Engineer: The target is an acyl-CoA thioester hydrolase from Bacillaceae: MHKTTSRIQIRYGETDQMGVVYHANYVIYLEIGRTDFLASLGFKYNEMEESGYVSPVLSIDVHYKKALRYGDTATVYTWLEAYDGLKMTYGYTIVNENGETAVAAKSVHLCVTREGFRPVRVRTAFPELNKAYKLVLEGDA

The starting nanobody, numbered sequentially along its chain: QVQLQESGGGLVQAGGSLRLSCAASGSVNGAYSMTWYRQAPGKQREWVATMQDTERPYYASSVEGRFTLSRDNAKNTVYLQMNSLKPEDTAVYYCNLKHRGEFYWGQGTQVTVSS

Analyst: Every structure and effect here is computed, with outcomes drawn from comparing predicted interfaces rather than from measurement.

Engineer: The first mutant has alanine in place of Ser33, a CDR1 residue that only grazes the target's Gly42. Is it a weaker or stronger predicted partner?

Analyst: Stronger, it appears, and it becomes the running best. Ala33 also just grazes Gly42, so the contacts don't explain the gain. A methyl group may be easier to bury there than a hydroxyl.

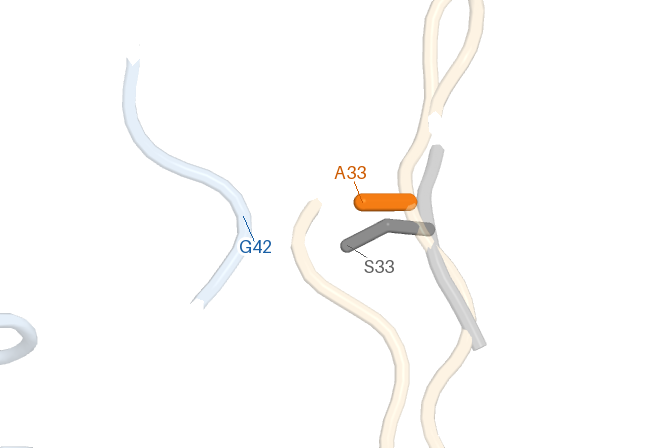
Alanine in place of Ser33 near the target's Gly42, with the old side chain gray, the new one orange and target residues blue. Here and below, any dashes link polar atoms that lie close in one sampled model; only those that persist from model to model count as bonds in the text.

Engineer: Next come serine in place of Gln52, glutamine in place of Arg56 and asparagine in place of Tyr58 in CDR2, plus glutamate in place of Lys98 in CDR3. On the target, Gln52 rests against Gly42 and Lys44, Arg56 pairs with Asp36, and Tyr58 hydrogen-bonds to Asp36 while covering Ala39 and Ser40. Lys98 lies against Phe43, hydrogen-bonds to the Gly42 backbone and pairs with Glu47. Characterise the predicted outcome.

Analyst: Greatly impaired binding, with no reliable placement on the target. Both salt bridges are given up, and Glu98 would face the like-charged Glu47, but no single substitution can be blamed.

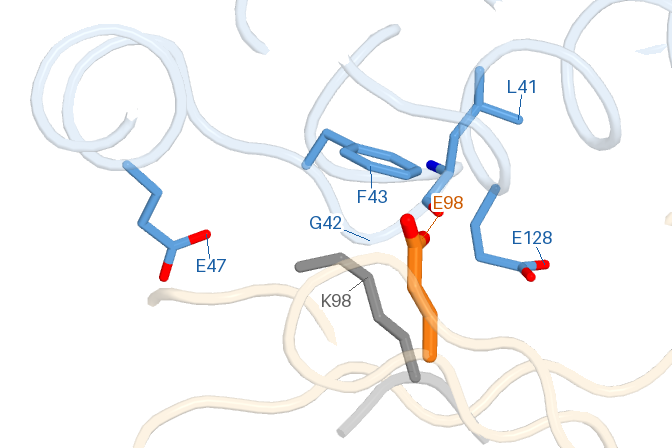
Glutamate in place of Lys98, overlaid on the earlier pose, with the target's Gly42, Phe43 and Glu47.

Engineer: Take leucine in place of Gly101, which sits in CDR3 and brushes the target's Glu128. Which way does modelled binding move?

Analyst: Sharply upward, making this the running best. Leu101 nestles against the target's Phe43, Glu47 and Phe126, and the binder's Phe103 now reaches Ala132. Leucine probably covers an aromatic patch that glycine, with no side chain, leaves exposed.

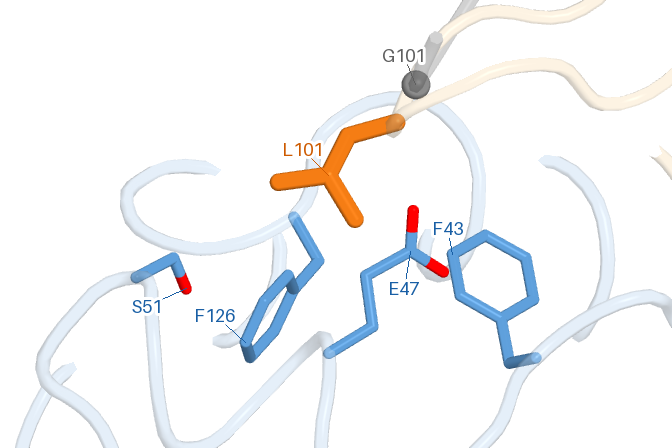
Leucine in place of Gly101, with the target's Phe43, Glu47 and Phe126.

Engineer: That CDR3 Phe103 touches the target's Phe43, Glu128 and Ala132. Does methionine in its place tend to improve or spoil predicted binding?

Analyst: It seems to do neither, so Phe103 stays. Met103 keeps Phe43 and Glu128 but loses Ala132. Elsewhere, the binder's Trp105 gains the target's Leu135, while its Gln52 lets go of Lys44. A flexible hydrophobic chain apparently serves about as well as the ring.

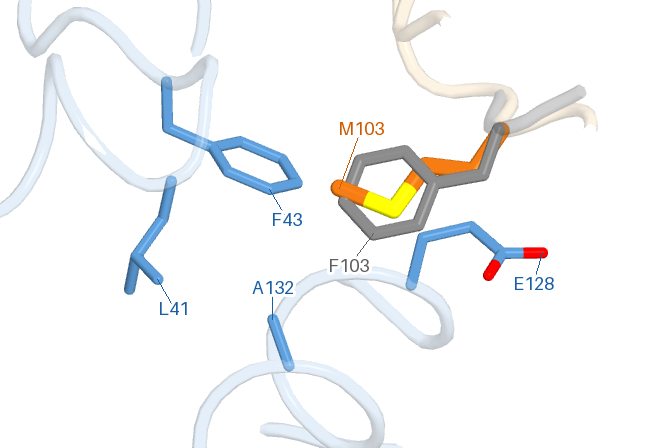
Methionine in place of Phe103, with the target's Phe43, Glu128 and Ala132.

Engineer: Now valine in place of Lys98, the CDR3 residue that engages the target's Gly42, Phe43 and Glu47. Weaker or stronger?

Analyst: Weaker, by prediction, and it is set aside. Val98 touches only Gly42. The backbone hydrogen bond, the salt bridge and the Phe43 contact all go, and in this background nothing seems to make up for them.

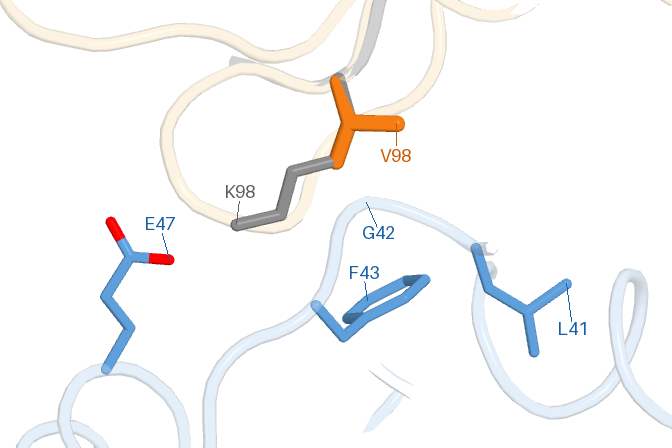
Valine in place of Lys98, with the target's Gly42, Phe43 and Glu47.

Engineer: Ala31 in CDR1 has no lasting contact with the target. What is the computed outcome of aspartate in its place?

Analyst: Essentially unchanged binding, so the running best stands. Asp31 finds no steady partner either, and the binder's Gln52 loses touch with the target's Lys44. A charge left in solvent would be expected to matter little.

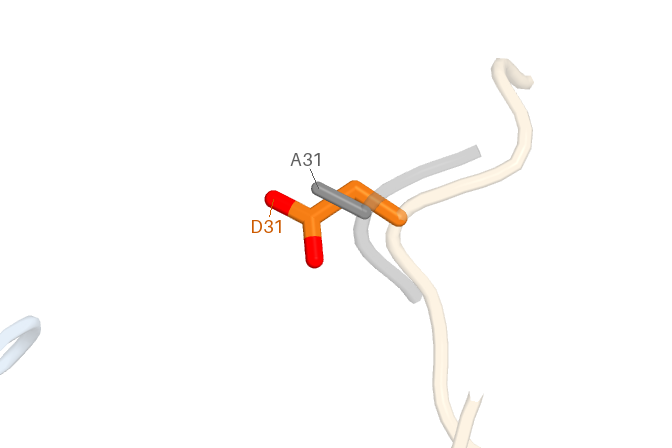
Aspartate in place of Ala31, with no target residue near enough to draw.

Engineer: This mutant has asparagine in place of Tyr58 and, in CDR3, aspartate in place of Arg100, arginine in place of Glu102 and tryptophan in place of Phe103. Tyr58 covers the target's Asp36, Ala39 and Ser40, Arg100 skims Glu47, Glu102 sits near the like-charged Glu128, and Phe103 meets Phe43, Glu128 and Ala132. Which direction does the prediction take?

Analyst: Steeply downward, with no trustworthy pose. Arg102 might be expected to suit Glu128, but any benefit is hidden. Losing the tyrosine ring, putting an acid near Glu47 or crowding in tryptophan could each be responsible.

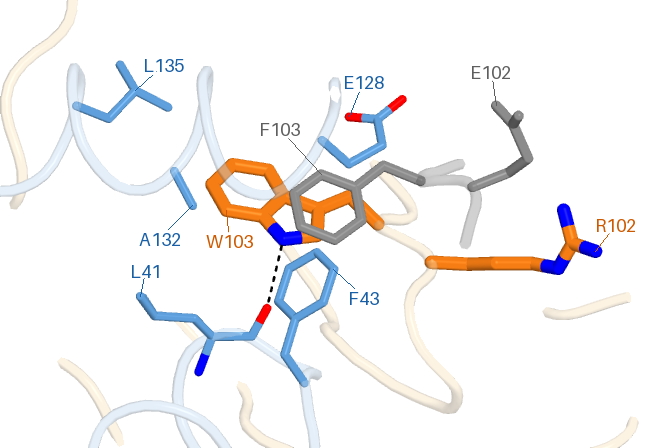
Tryptophan in place of Phe103 and arginine in place of Glu102, with the target's Phe43, Glu128 and Ala132.

Engineer: Consider isoleucine in place of Gln52, arginine in place of Tyr58, glutamate in place of Leu101 and glutamine in place of Phe103. Gln52 hydrogen-bonds to the target's Ala39 backbone and touches Lys44, Tyr58 holds Asp36 and its neighbours, and Leu101 and Phe103 share Phe43. Does this improve or spoil binding?

Analyst: It is predicted to spoil it badly, leaving no dependable complex. Polar groups replace the hydrophobic cover over Phe43, and CDR2 loses hydrogen-bonding side chains it was using. Either could matter, and their effects can't be separated.

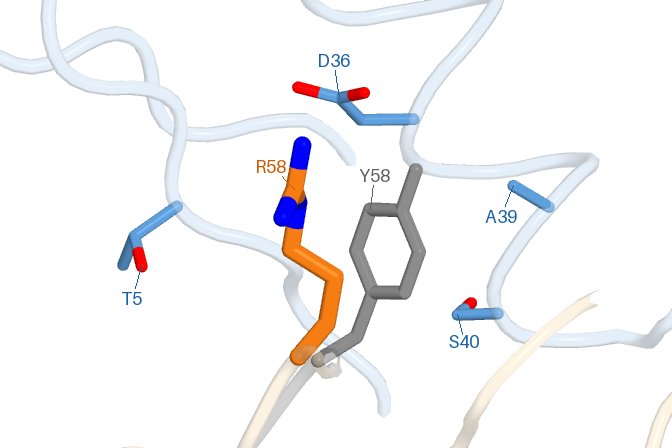
Arginine in place of Tyr58, overlaid on the earlier pose, with the target's Asp36, Ala39 and Ser40.

Engineer: What about serine back in place of Ala33, which lightly touches the target's Gly42? A weaker or stronger partner?

Analyst: Much weaker, the prediction says, so alanine stays. Ser33 makes the same faint contact, which leaves the size of the drop unexplained. Still, alanine comes out ahead both with and without the binder's Leu101.

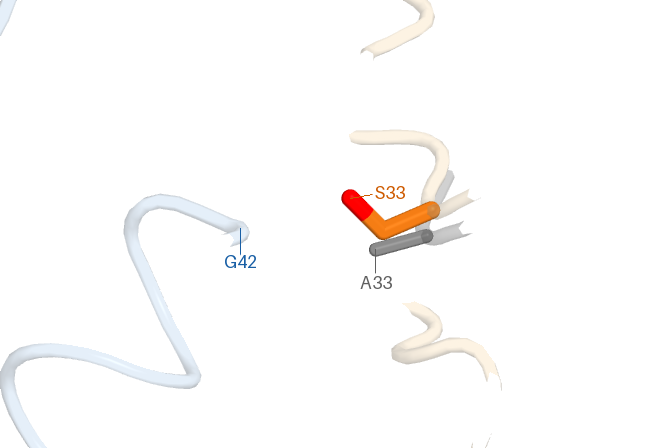
Serine in place of Ala33, with the target's Gly42.

Engineer: Now combine aspartate in place of Ala31, serine in place of Asp53, valine in place of Lys98 and methionine in place of Phe103. Ala31 has no steady partner, and Asp53 in CDR2 forms a salt bridge with the target's Lys44. Lys98 engages Gly42, Phe43 and Glu47, while Phe103 meets Phe43, Glu128 and Ala132. Characterise the outcome.

Analyst: Improved binding is predicted, and this becomes the running best. Asp31 takes over the salt bridge to Lys44, despite sitting near Glu47, and Ser53 hydrogen-bonds to the same lysine. Val98 lies against Gly42 and Phe43, and Met103 against Glu128 and Lys131. The binder's Leu101 also gains the target's Met48, and its Trp105 gains Leu135.

Alone, Asp31 and Met103 are neutral and Val98 is unfavorable, so the substitutions may depend on one another. Ser53 has no separate test and can't be given the credit.

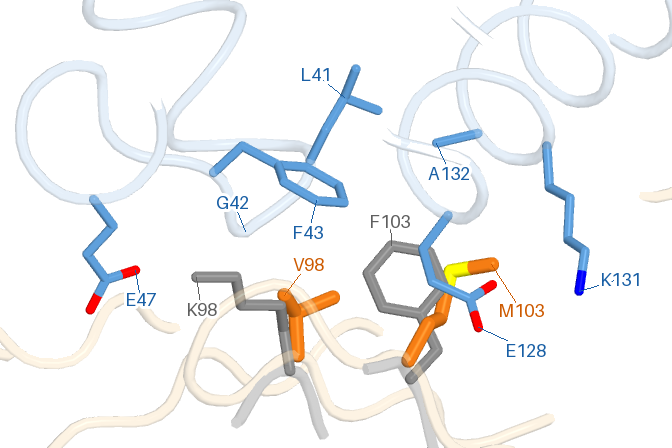
Valine in place of Lys98 and methionine in place of Phe103, with the target's Gly42, Phe43, Glu128 and Lys131.

Engineer: Arg56 in CDR2 forms a salt bridge with the target's Asp36. With proline in its place, which way does computed binding go?

Analyst: Far downward, so arginine stays. Pro56 has no steady contact, and the nanobody adopts a different pose. The lost charge pair may be an anchor, though proline could also distort the loop.

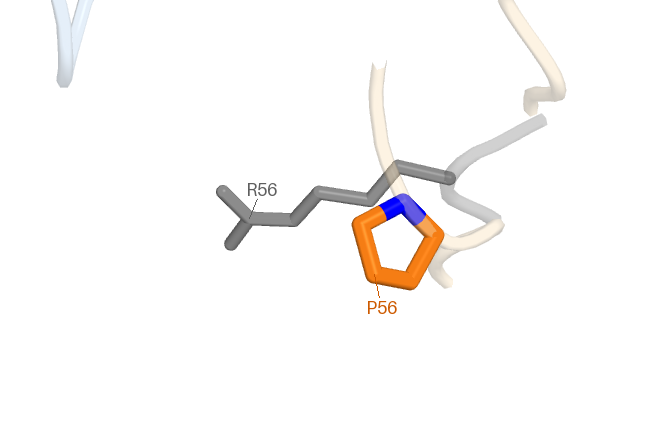
Proline in place of Arg56, with the two binders superimposed and no target residue near enough to draw.

Engineer: Next are phenylalanine in place of Asp31, aspartate in place of Ala33, tyrosine in place of Arg56 and glycine in place of Tyr58. Asp31 pairs with the target's Lys44, Ala33 now sits against Gly42, and Arg56 and Tyr58 both hold Asp36. Do these tend to improve or spoil binding?

Analyst: They spoil it severely in the model, and no convincing pose emerges. The charge partners of Lys44 and Asp36 disappear, the tyrosine's cover goes, and an acid lands beside Gly42. The damage may well be shared.

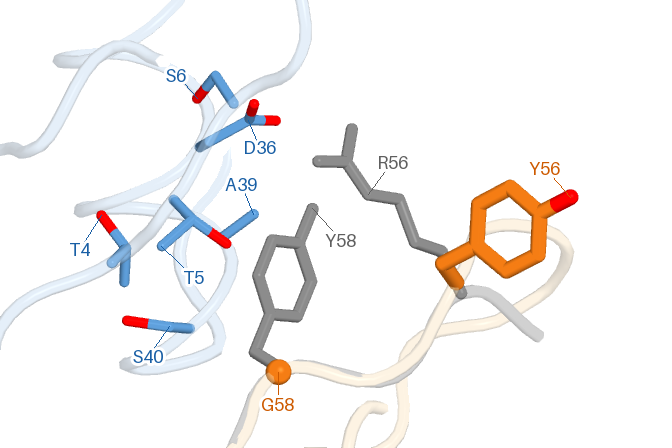
Glycine in place of Tyr58 and tyrosine in place of Arg56, overlaid on the earlier pose, with the target's Asp36, Ala39 and Ser40.

Engineer: Leu101 contacts the target's Phe43, Glu47, Met48 and Phe126. Is the mutant with serine in its place a weaker or stronger partner?

Analyst: Far weaker, it appears from the prediction, so leucine stays. Ser101 reaches only Phe43, and a new hydrogen bond from the binder's Arg56 to the target's Thr5 backbone doesn't compensate. Like glycine, serine seems too small to cover this hydrophobic patch.

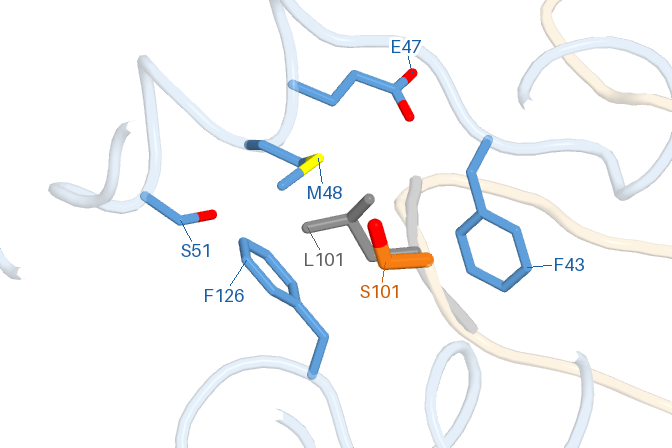
Serine in place of Leu101, with the target's Phe43, Glu47, Met48 and Phe126.

Engineer: Val98 rests on the target's Gly42 and Phe43. What is the modelled outcome of proline in its place?

Analyst: Heavily impaired binding, so valine stays. Pro98 keeps both contacts, but the binder's Leu101 loses Phe43, and its framework residues Gln44 and Arg45 lose the target's Glu138 and Leu135, respectively. Proline's constrained backbone may reshape CDR3 and shift the wider fit.

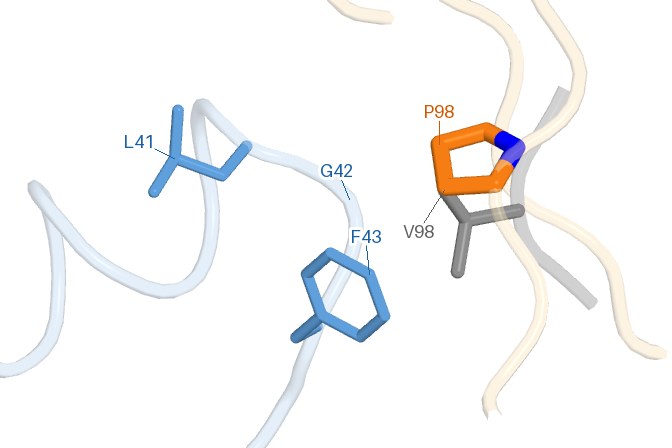
Proline in place of Val98, with the target's Leu41, Gly42 and Phe43.

Engineer: Take serine in place of Ala33, tryptophan in place of Thr50, isoleucine in place of Arg56 and arginine in place of Tyr58. Ala33 touches the target's Gly42, Thr50 in CDR2 hydrogen-bonds to the Ser40 backbone, and Arg56 and Tyr58 hold Asp36. In which direction does binding change?

Analyst: Strongly downward in the prediction, with no credible placement. Serine is already unfavorable alone, tryptophan may be too bulky against Ser40, and isoleucine can't pair with Asp36. Their individual shares are unknown.

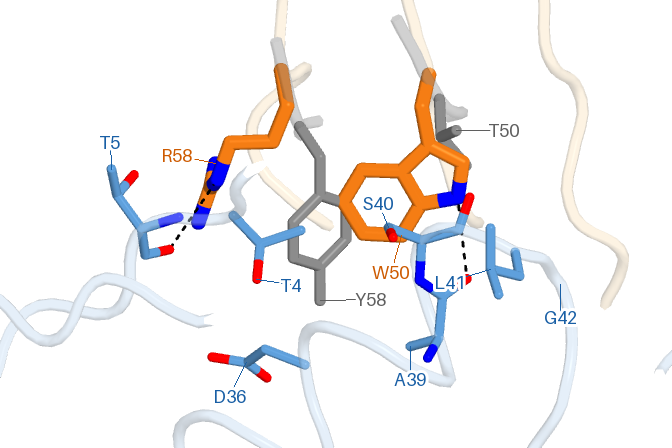
Tryptophan in place of Thr50 and arginine in place of Tyr58, with the target's Asp36, Ala39 and Ser40.

Engineer: Which design is best overall?

Analyst: The one carrying Asp31, Ala33, Ser53, Val98, Leu101 and Met103. Its interface is confidently modelled, and it is predicted to bind far better than the start: QVQLQESGGGLVQAGGSLRLSCAASGSVNGDYAMTWYRQAPGKQREWVATMQSTERPYYASSVEGRFTLSRDNAKNTVYLQMNSLKPEDTAVYYCNLVHRLEMYWGQGTQVTVSS

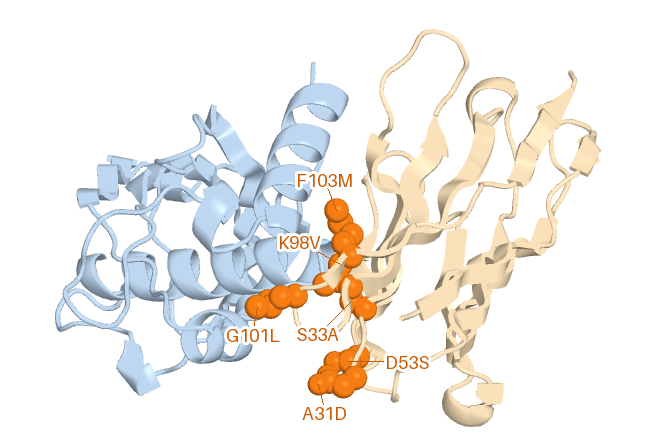
The whole final complex, with the target pale blue, the binder pale orange and side chains that differ from the start as orange spheres.

Engineer: What does this target want from a binder?

Analyst: Most clearly, the predictions favor a sizeable hydrophobic side chain at binder position 101, covering the target's Phe43, Met48 and Phe126. They prefer alanine to serine at 33, beside Gly42, and accept phenylalanine or methionine at 103. Valine at 98 is favored only together with Asp31, Ser53 and Met103, a combination that gives the target's Lys44 both an acid and a hydroxyl.

They also favor keeping the binder's Arg56 and Tyr58 on the target's Asp36, and its Thr50 and Gln52 hydrogen-bonded to the backbone of Ser40 and Ala39, though only Arg56 is changed on its own. The framework's Tyr37, Arg45 and Trp105 add contact with the target's Leu135.

They disfavor proline at binder positions 56 and 98, glycine or serine at 101, and replacing several established contacts at once with side chains that can't take over their roles.